# Side-chain swaps in a minibinder for a bacterial phosphatase

The target is a bacterial protein-tyrosine-phosphatase, or possibly one domain of it: MEKPYQALVEDRIFFGGAKDVDQMVTNEGVEVVVDLREEAEACASNSTEVKWIQIPLGDNSEEPEAELFRSAIQEVVQAYRDGKKVAFHCGGGKGRTGTVAVGTLKELGLAKTLEEAEQQAKAIRPIIAVKPKQWESLRAIYGE

The starting design is an 82-residue minibinder: SFDLPRRIRRLLRRLFREFRRLLRLILRGQGTREVRRQYRRTRHRLIQAFKEGQREAADAFRAALQKVKSERDIDAIYDYFV

Modelled complex:
């Protein structure tokens, strides 16, 4: 069966929407959940064993969010470098999730530019859609 | 208790005062959309301050927050971490 979430990097970094979190935990053995939703009040998984990290990003924030996106990317990359399986998600797995996916590929050096990182992420999860303010945050983080 | 730098403990005390104020509003049913937004951002800043001092403290703090049910739990967290 096709899965509603995807592996971004190897079988170690996964991404999707909030409804996909329980499957990422149970099917893939995800140990760290980076939740990109400021609106969340609890982890989308019922597991008490996952490490839930909330980065309170707005869905269509009118405020600069570069430092929050930087924190999210750093949590994903740190979990990966610690040898852990990590998932990140927002509500629909499109905007905030797409932004962190692009940043993760750039941070890990798997893409040379933000544009290349977006192409790679879209090839894996076609529905991601980085919004203009989210691009502004990525350019601020990476100087592009 | 964690062995945190003096500068970090001072920052945590300031951030925790605002965090407690906001969480109390939420627990008392006075958590407007803006109050809840400010709470989540202040919580994030607390976690970043813990990480700067000692990463293990940040992890423990996250876990403790998942168990908060009353204002008394907030005081217990402050006494343990700060």
């Amino acid at each position: 069966m096709e899965k509603p979430y995807q592996a971004l990097v190897e079988d170690r970094i996964f991404f999707g929407g909030a409804k996909d979190v329980d499957q990422m935990v149970t099917n893939e053995g995800v140990e760290v959940v980076v939740d990109l939703r400021e609106e969340a009040e609890a982890c989308a998984s019922n597991s008490t064993e996952v490490k839930w990290i909330q980065i309170p990003l707005g869905d269509n924030s009118e405020e600069p969010e570069a430092e929050l996106f930087r924190s999210a990317i750093q949590e994903v990359v740190q979990a990966y470098r610690d040898g852990k399986k990590v998932a990140f998600h927002c509500g629909g797995g499109k905007g905030r999730t797409g932004t962190v996916a692009v940043g993760t590929l750039k941070e890990l050096g798997l893409a040379k530019t933000l544009e290349e990182a977006e192409q790679q992420a879209k090839a894996i999860r076609p529905i991601i859609a980085v919004k203009p303010k989210q691009w502004e945050s990525l350019r601020a983080i990476y100087g592009e | 208790s964690f062995d945190l730098p003096r500068r970090i403990r001072r920052l945590l005390r300031r951030l925790f005062r605002e965090f407690r104020r906001l969480l109390r509003l939420i627990l008392r049913g006075q958590g407007t959309r803006e109050v809840r937004r400010q709470y989540r951002r202040t919580r994030h800043r607390l976690i970043q301050a813990f990480k700067e001092g000692q990463r293990e403290a940040a992890d423990a703090f996250r876990a403790a927050l998942q168990k908060v049910k009353s204002e008394r739990d907030i005081d217990a967290i402050y006494d343990y971490f700060v």

The site on the target includes a strand running from K51 to I55, loop residues E38, E39, A40, E41, P56, G58 and E65, and helix residues L68, S71 and E75. It is rich in glutamates, with K51 supplying a positive charge and I55, P56 and L68 offering nonpolar surface. The binder faces it with its second and third helices.

All structures here are computed, and each outcome reflects how a structure prediction model rates the interface, with nothing measured. Each variant is made from the running best, initially the starting design, and compared with it.

## 1. What does R45K do on helix 2?

R45K ranks about the same. Neither arginine nor lysine makes a lasting contact with the target from this position, and the swap preserves the positive charge, so the interface has little to respond to. The starting design remains the running best.

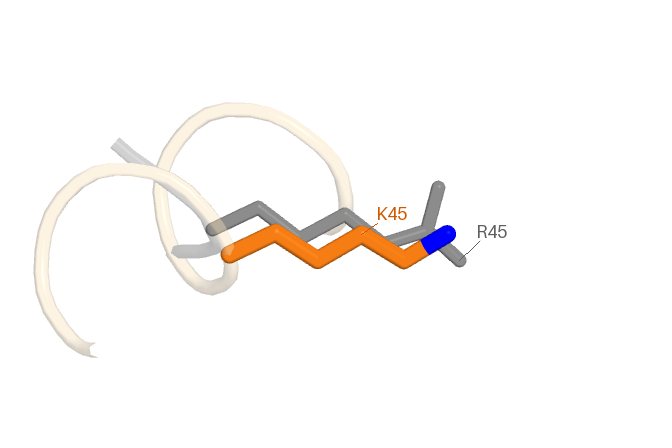
The binder's R45K swap, with the old side chain gray and the new one orange; target residues, blue in close-ups, are too distant to appear here. Dashes in these pictures mark polar contacts in a single prediction; the text follows the consensus of the predictions, so the two can differ.

## 2. How does R36M fare opposite a glutamate?

The modelled interface deteriorates with R36M. On helix 2, the binder's R36 forms a salt bridge with the target's E41. Methionine is also long and flexible but has no charge, and the variant cannot be placed reliably on the target. Losing the charge pair is the likely cause, and R36 stays.

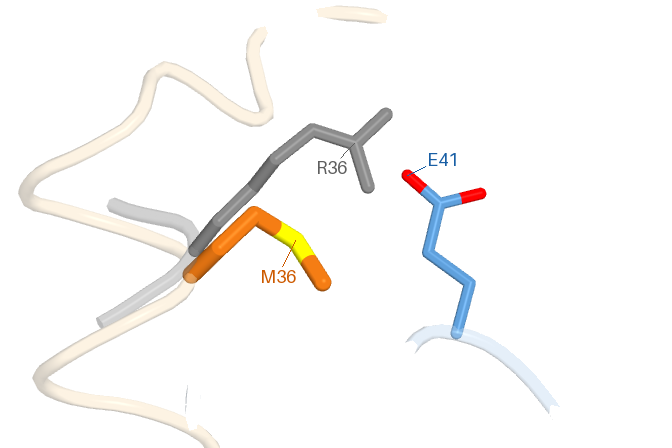
R36M on the binder, beside the target's E41.

## 3. What happens with D59I on helix 3?

D59I is disfavored by the calculation. The binder's aspartate pairs with the target's K51, whereas the branched hydrocarbon of isoleucine cannot complement a lysine's charge. The predicted binding arrangement becomes uncertain, suggesting that this salt bridge helps position helix 3.

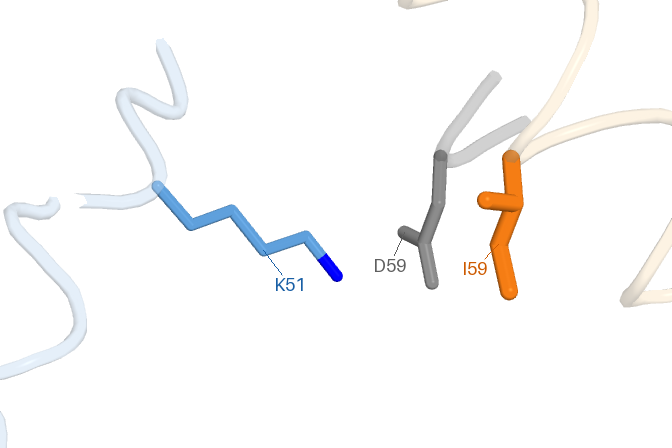
The binder's D59I swap and the target's K51.

## 4. What follows from the charge reversal R37E?

R37E ranks worse. The binder's R37, on helix 2, only grazes the target's E38 and E63, yet with glutamate in its place no dependable arrangement emerges. Repulsion is a plausible reason, since like charges need not touch to push each other apart.

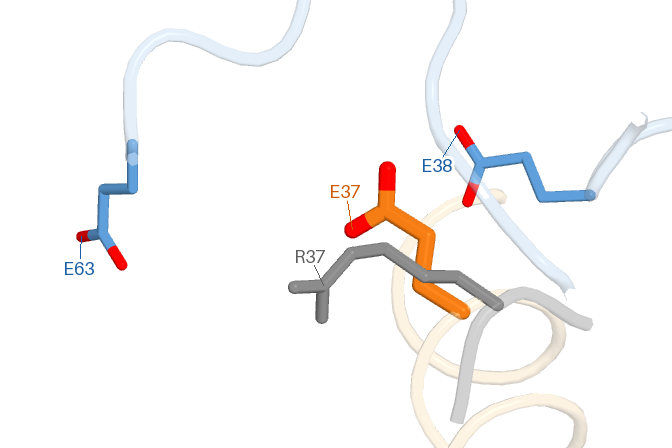
R37E on the binder, with the target's E38 and E63.

## 5. How does the hydrophobic pair R43L/R62I compare?

The calculation disfavors R43L/R62I. The binder's R43, on helix 2, hydrogen bonds to the target's Q54. Its R62, on helix 3, rests against the target's I53 and pairs with E75, though it also lies near the positive K51.

Leucine and isoleucine cannot make those polar interactions, and the variant's placement is unresolved. Either swap, or both, could be responsible.

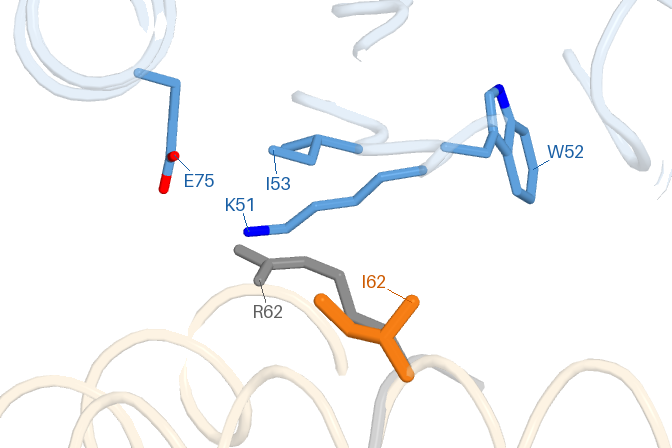
R62I, with the variant laid onto the earlier design's pose, among the target's K51, W52, I53 and E75.

## 6. What difference does R37K make?

R37K leaves the ranking essentially unchanged and is not carried forward. The binder's lysine brushes the target's E38, where arginine brushed both E38 and E63. Taken with R37E, this suggests that the sign of the charge matters more here than the shape of the side chain.

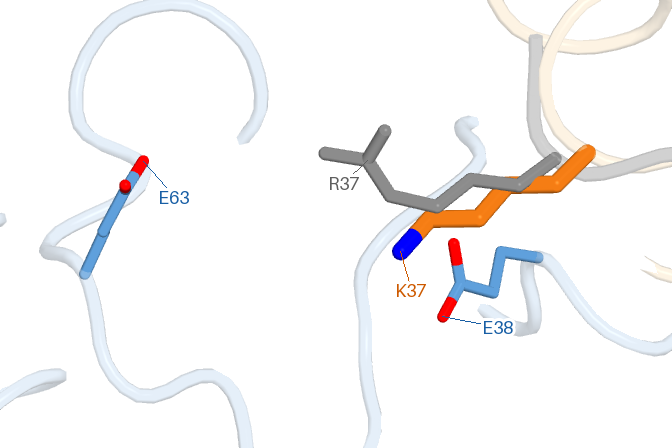
The binder's R37K swap near the target's E38 and E63.

## 7. Where does H44F/R55I rank?

H44F/R55I comes out roughly level with the running best, which stays in place. The binder's H44, on helix 2, lies against the target's P56 and L68 and hydrogen bonds to S71. On helix 3, its R55 leans on the target's Q78.

Both replacements are nonpolar, but the variant's arrangement is too uncertain to say what they touch. The swaps could each be neutral, or their effects could cancel.

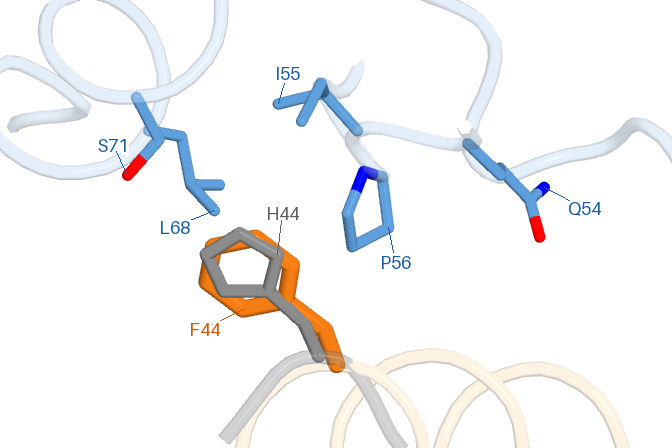
H44F on the binder, with the target's Q54, I55, P56, L68 and S71.

## 8. What do the polar swaps H44S/D59Q do?

With H44S/D59Q, the modelled interface deteriorates. Serine offers much less surface than histidine to the target's P56 and L68, and glutamine lacks the charge that pairs with the target's K51. No reliable placement is found, and the two possible costs cannot be separated.

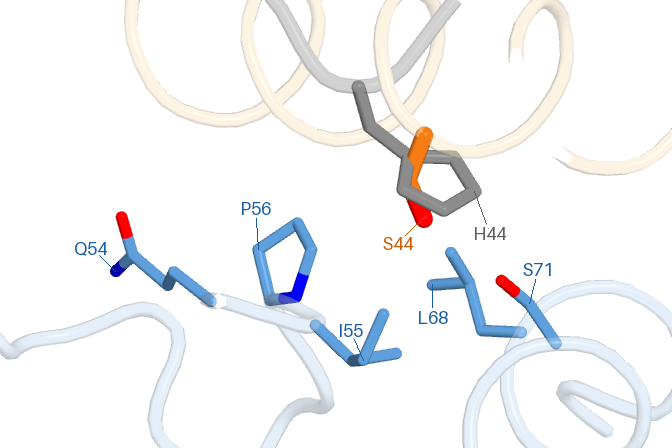
H44S on the binder, with the target's Q54, I55, P56, L68 and S71.

## 9. How does the interface respond to K67R?

K67R makes no appreciable difference to the ranking. This helix 3 position has no persistent target contact with either residue, and its charge is conserved. The starting design is still the running best.

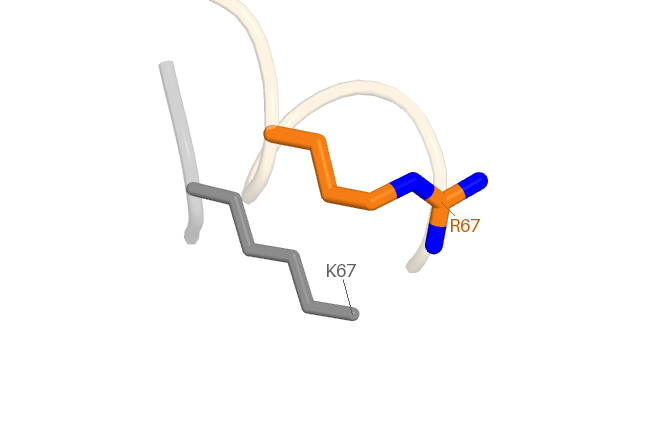
The binder's K67R swap, with no target residue near enough to draw.

## 10. What comes of trading acid for amide in D59N?

D59N ranks worse. Asparagine is nearly the same size and shape as aspartate, but it cannot form a salt bridge with the target's K51, and the predicted complex again becomes uncertain. So close a replacement points to the negative charge as the useful feature of the binder's D59.

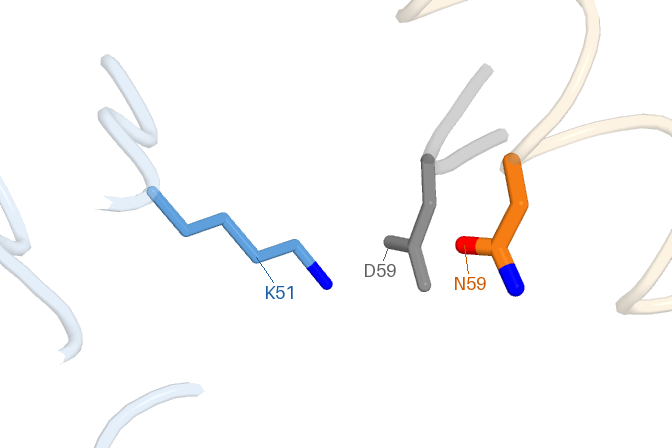
D59N on the binder, beside the target's K51.

## 11. What does an added charge do in A57K?

A57K ranks far better and becomes the running best. Neither alanine nor lysine has a stable target contact from this spot on helix 3, so the changes appear elsewhere.

The binder's Q66 now lies against the target's W52 and hydrogen bonds to its backbone, while D59 settles against the target's K51. The binder's R62 is no longer close to that lysine's like charge, and R55 loses contact with the target's Q78. Helix 3 may sit better along the strand, although the contacts do not show how K57 would cause that.

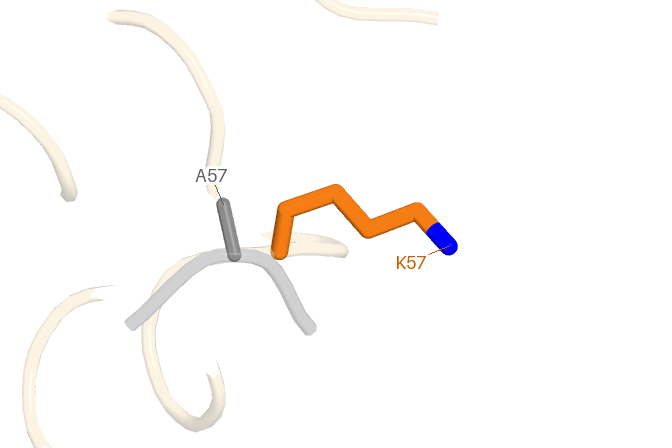
The binder's A57K swap, with no target residue within drawing range.

## 12. How does R40D fare beside the target's loop?

R40D is disfavored relative to the new running best. The binder's R40, on helix 2, rests on the target's E38, hydrogen bonds to its backbone and forms a salt bridge with E41. Aspartate touches the target's P56 instead and brings a negative charge close to E38.

The binder's R37, which in the running best lies against that same glutamate and pairs with it, loses those interactions too. An acid appears poorly matched to this acidic loop.

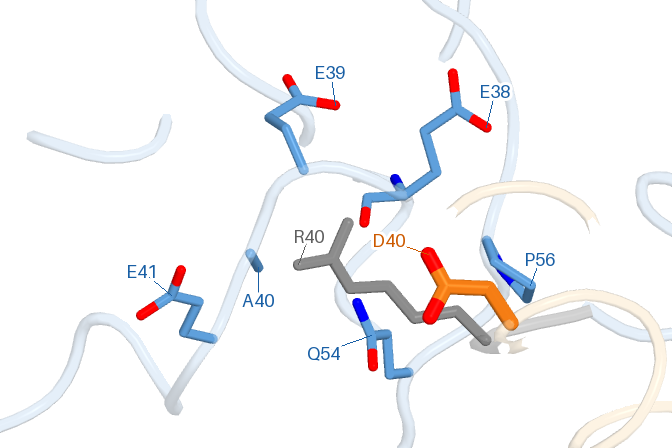
R40D on the binder, with the target's E38 to E41, Q54 and P56.

## 13. What is the effect of the lysines in R43K/D59K?

The modelled interface deteriorates sharply with R43K/D59K. The first swap shortens the side chain that hydrogen bonds to the target's Q54, and the second turns the partner of the target's K51 into a like charge. The variant has no trustworthy placement. Earlier swaps at position 59 make the reversal a strong suspect, but R43K may contribute.

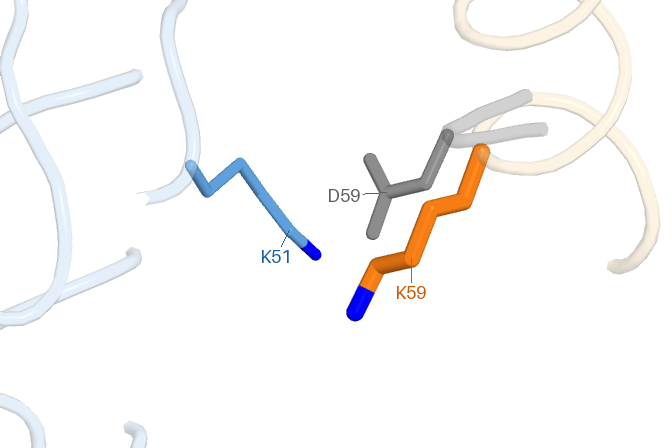
The binder's D59K swap and the target's K51.

## 14. How does Q38E/H44F compare?

Q38E/H44F is favored by the calculation, and both swaps join A57K in the running best. Binder position 38, on helix 2, has no consistent target contact before or after. F44 gives up histidine's hydrogen bond to the target's S71 but lies against I55, P56, L68 and S71. Elsewhere, the binder's R37 loses a salt bridge with the target's E63.

A larger, more hydrophobic ring plausibly suits this mostly nonpolar patch. Still, H44F is never tried alone and brings no gain alongside R55I, so the credit belongs to the pair.

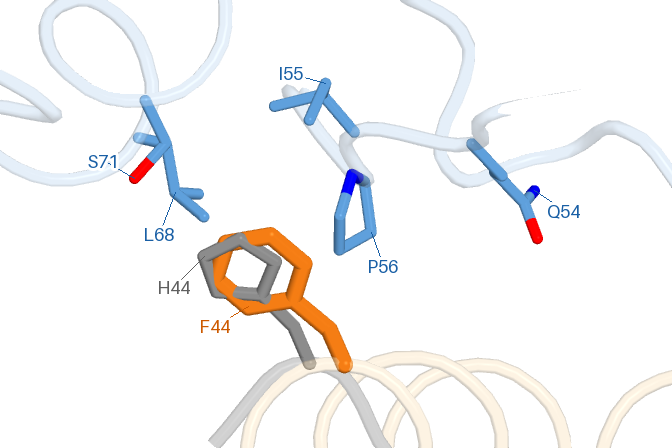
The binder's H44F swap among the target's Q54, I55, P56, L68 and S71.

## 15. What changes with the ring in R40H?

The modelled interface improves with R40H, which is carried forward. Histidine gives up arginine's salt bridge with the target's E41 and its contact with E39. It keeps the hydrogen bond to the backbone of the target's E38, adds others to the A40 backbone and to E41, and rests against Q54.

The compact ring, able to donate and accept hydrogen bonds, seems to fit this loop more closely. The gain comes even though the binder's R62 is again near the target's positive K51.

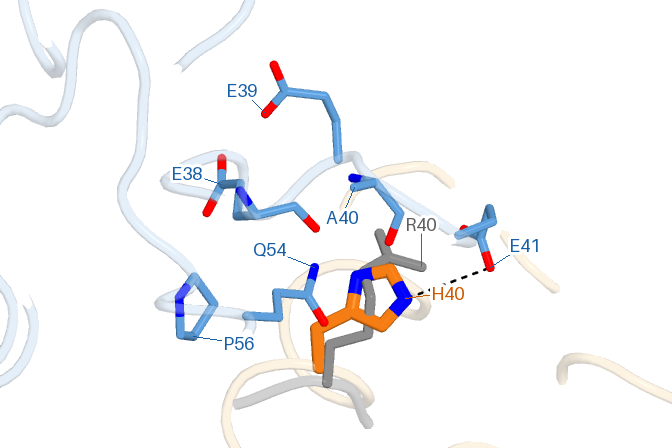
R40H on the binder, with the target's E38 to E41, Q54 and P56.

## 16. Where do the amides of H40N/D59Q rank?

H40N/D59Q ranks far worse. Asparagine preserves the hydrogen bonds to the backbone of the target's E38 and A40, as well as the contact with Q54, but loses the bond to E41. Glutamine only skims the target's K51, where aspartate formed a salt bridge. Each swap thus weakens a link to a charged target residue, and both may share in the drop.

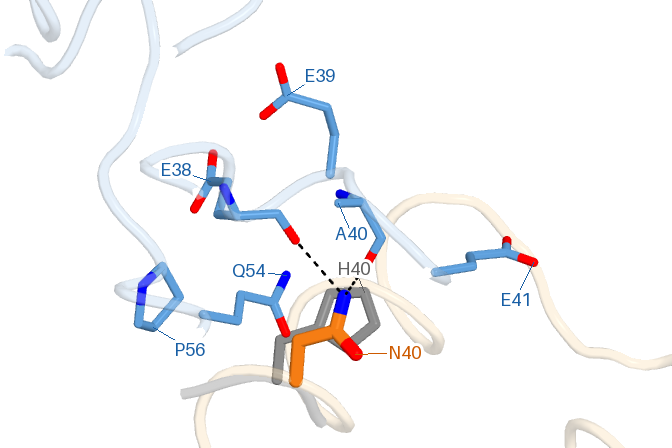
H40N on the binder, with the target's E38 to E41, Q54 and P56.

## 17. What does a shorter side chain do in R43S?

The calculation strongly disfavors R43S. The binder's arginine hydrogen bonds to the target's Q54, while serine keeps no regular contact with the target. Serine can form hydrogen bonds too, so the likely problem is that it cannot reach across the gap.

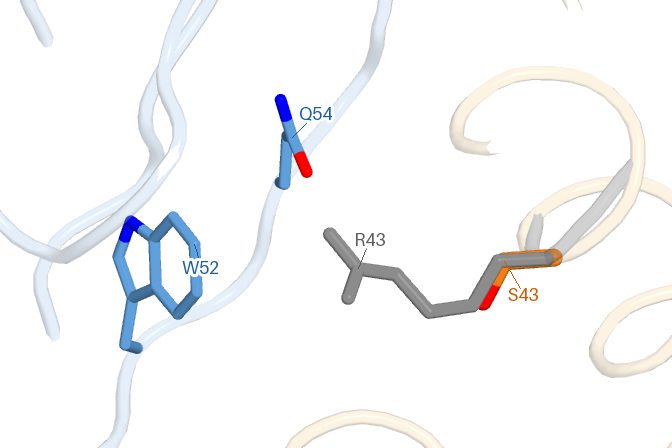
The binder's R43S swap near the target's W52 and Q54.

## 18. How does H40R/Q48M fare?

H40R/Q48M makes the modelled interface deteriorate greatly. The restored arginine touches the target's E38 and E39 and bonds to the E38 backbone, but lacks histidine's links to A40, E41 and Q54. At binder position 48, on helix 2, glutamine and methionine both just graze the target's S71.

The binder's F44 also loses contact with the target's I55, while R62 is no longer near the target's K51. The result fits a preference for histidine at position 40, although Q48M may add to the loss.

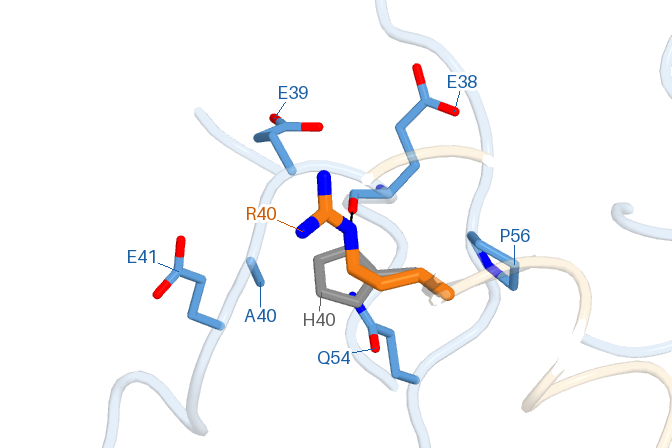
H40R on the binder, with the target's E38 to E41, Q54 and P56.

## What this target wants from a binder

The overall best design is variant 15, which carries Q38E/R40H/H44F/A57K: SFDLPRRIRRLLRRLFREFRRLLRLILRGQGTREVRREYHRTRFRLIQAFKEGQREKADAFRAALQKVKSERDIDAIYDYFV

It ranks far better than the starting design, and its interface is predicted with confidence.

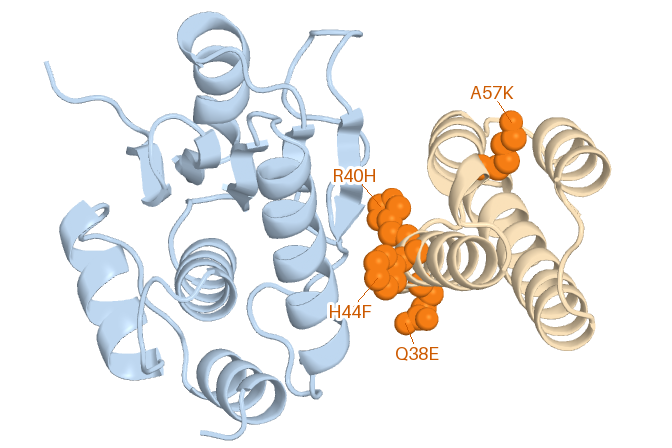
The whole final complex, with the target pale blue, the binder pale orange and the side chains that differ from the start as orange spheres.

The predictions favor positive side chains facing the target's glutamates. On helix 2, the binder's R36 pairs with the target's E41, R37 with E38, and R41 with E38 and E65. The binder's own K51 and R62 both meet the target's E75. Opposite the target's K51 the preference reverses, and every variant that removes the binder's D59 ranks worse.

Between these charges, shape and reach appear to matter. The calculation favors histidine at binder position 40 for hydrogen bonding to the target's E38 to E41 loop, and a long arginine at 43 for reaching Q54. The best design also sets F44 on the target's I55, P56 and L68, a swap favored together with Q38E, and Q66 against the target's W52. Lysine at binder position 57 brings a large predicted gain without a steady contact of its own, so positions outside the interface deserve attention too.

The predictions argue against acids at binder positions 37 and 40, against removing the charge at 36 or 59, and against cutting the side chain at 43 short. Hydrophobic residues fare poorly in variants where they displace a salt bridge, and seem best reserved for the target's nonpolar patch.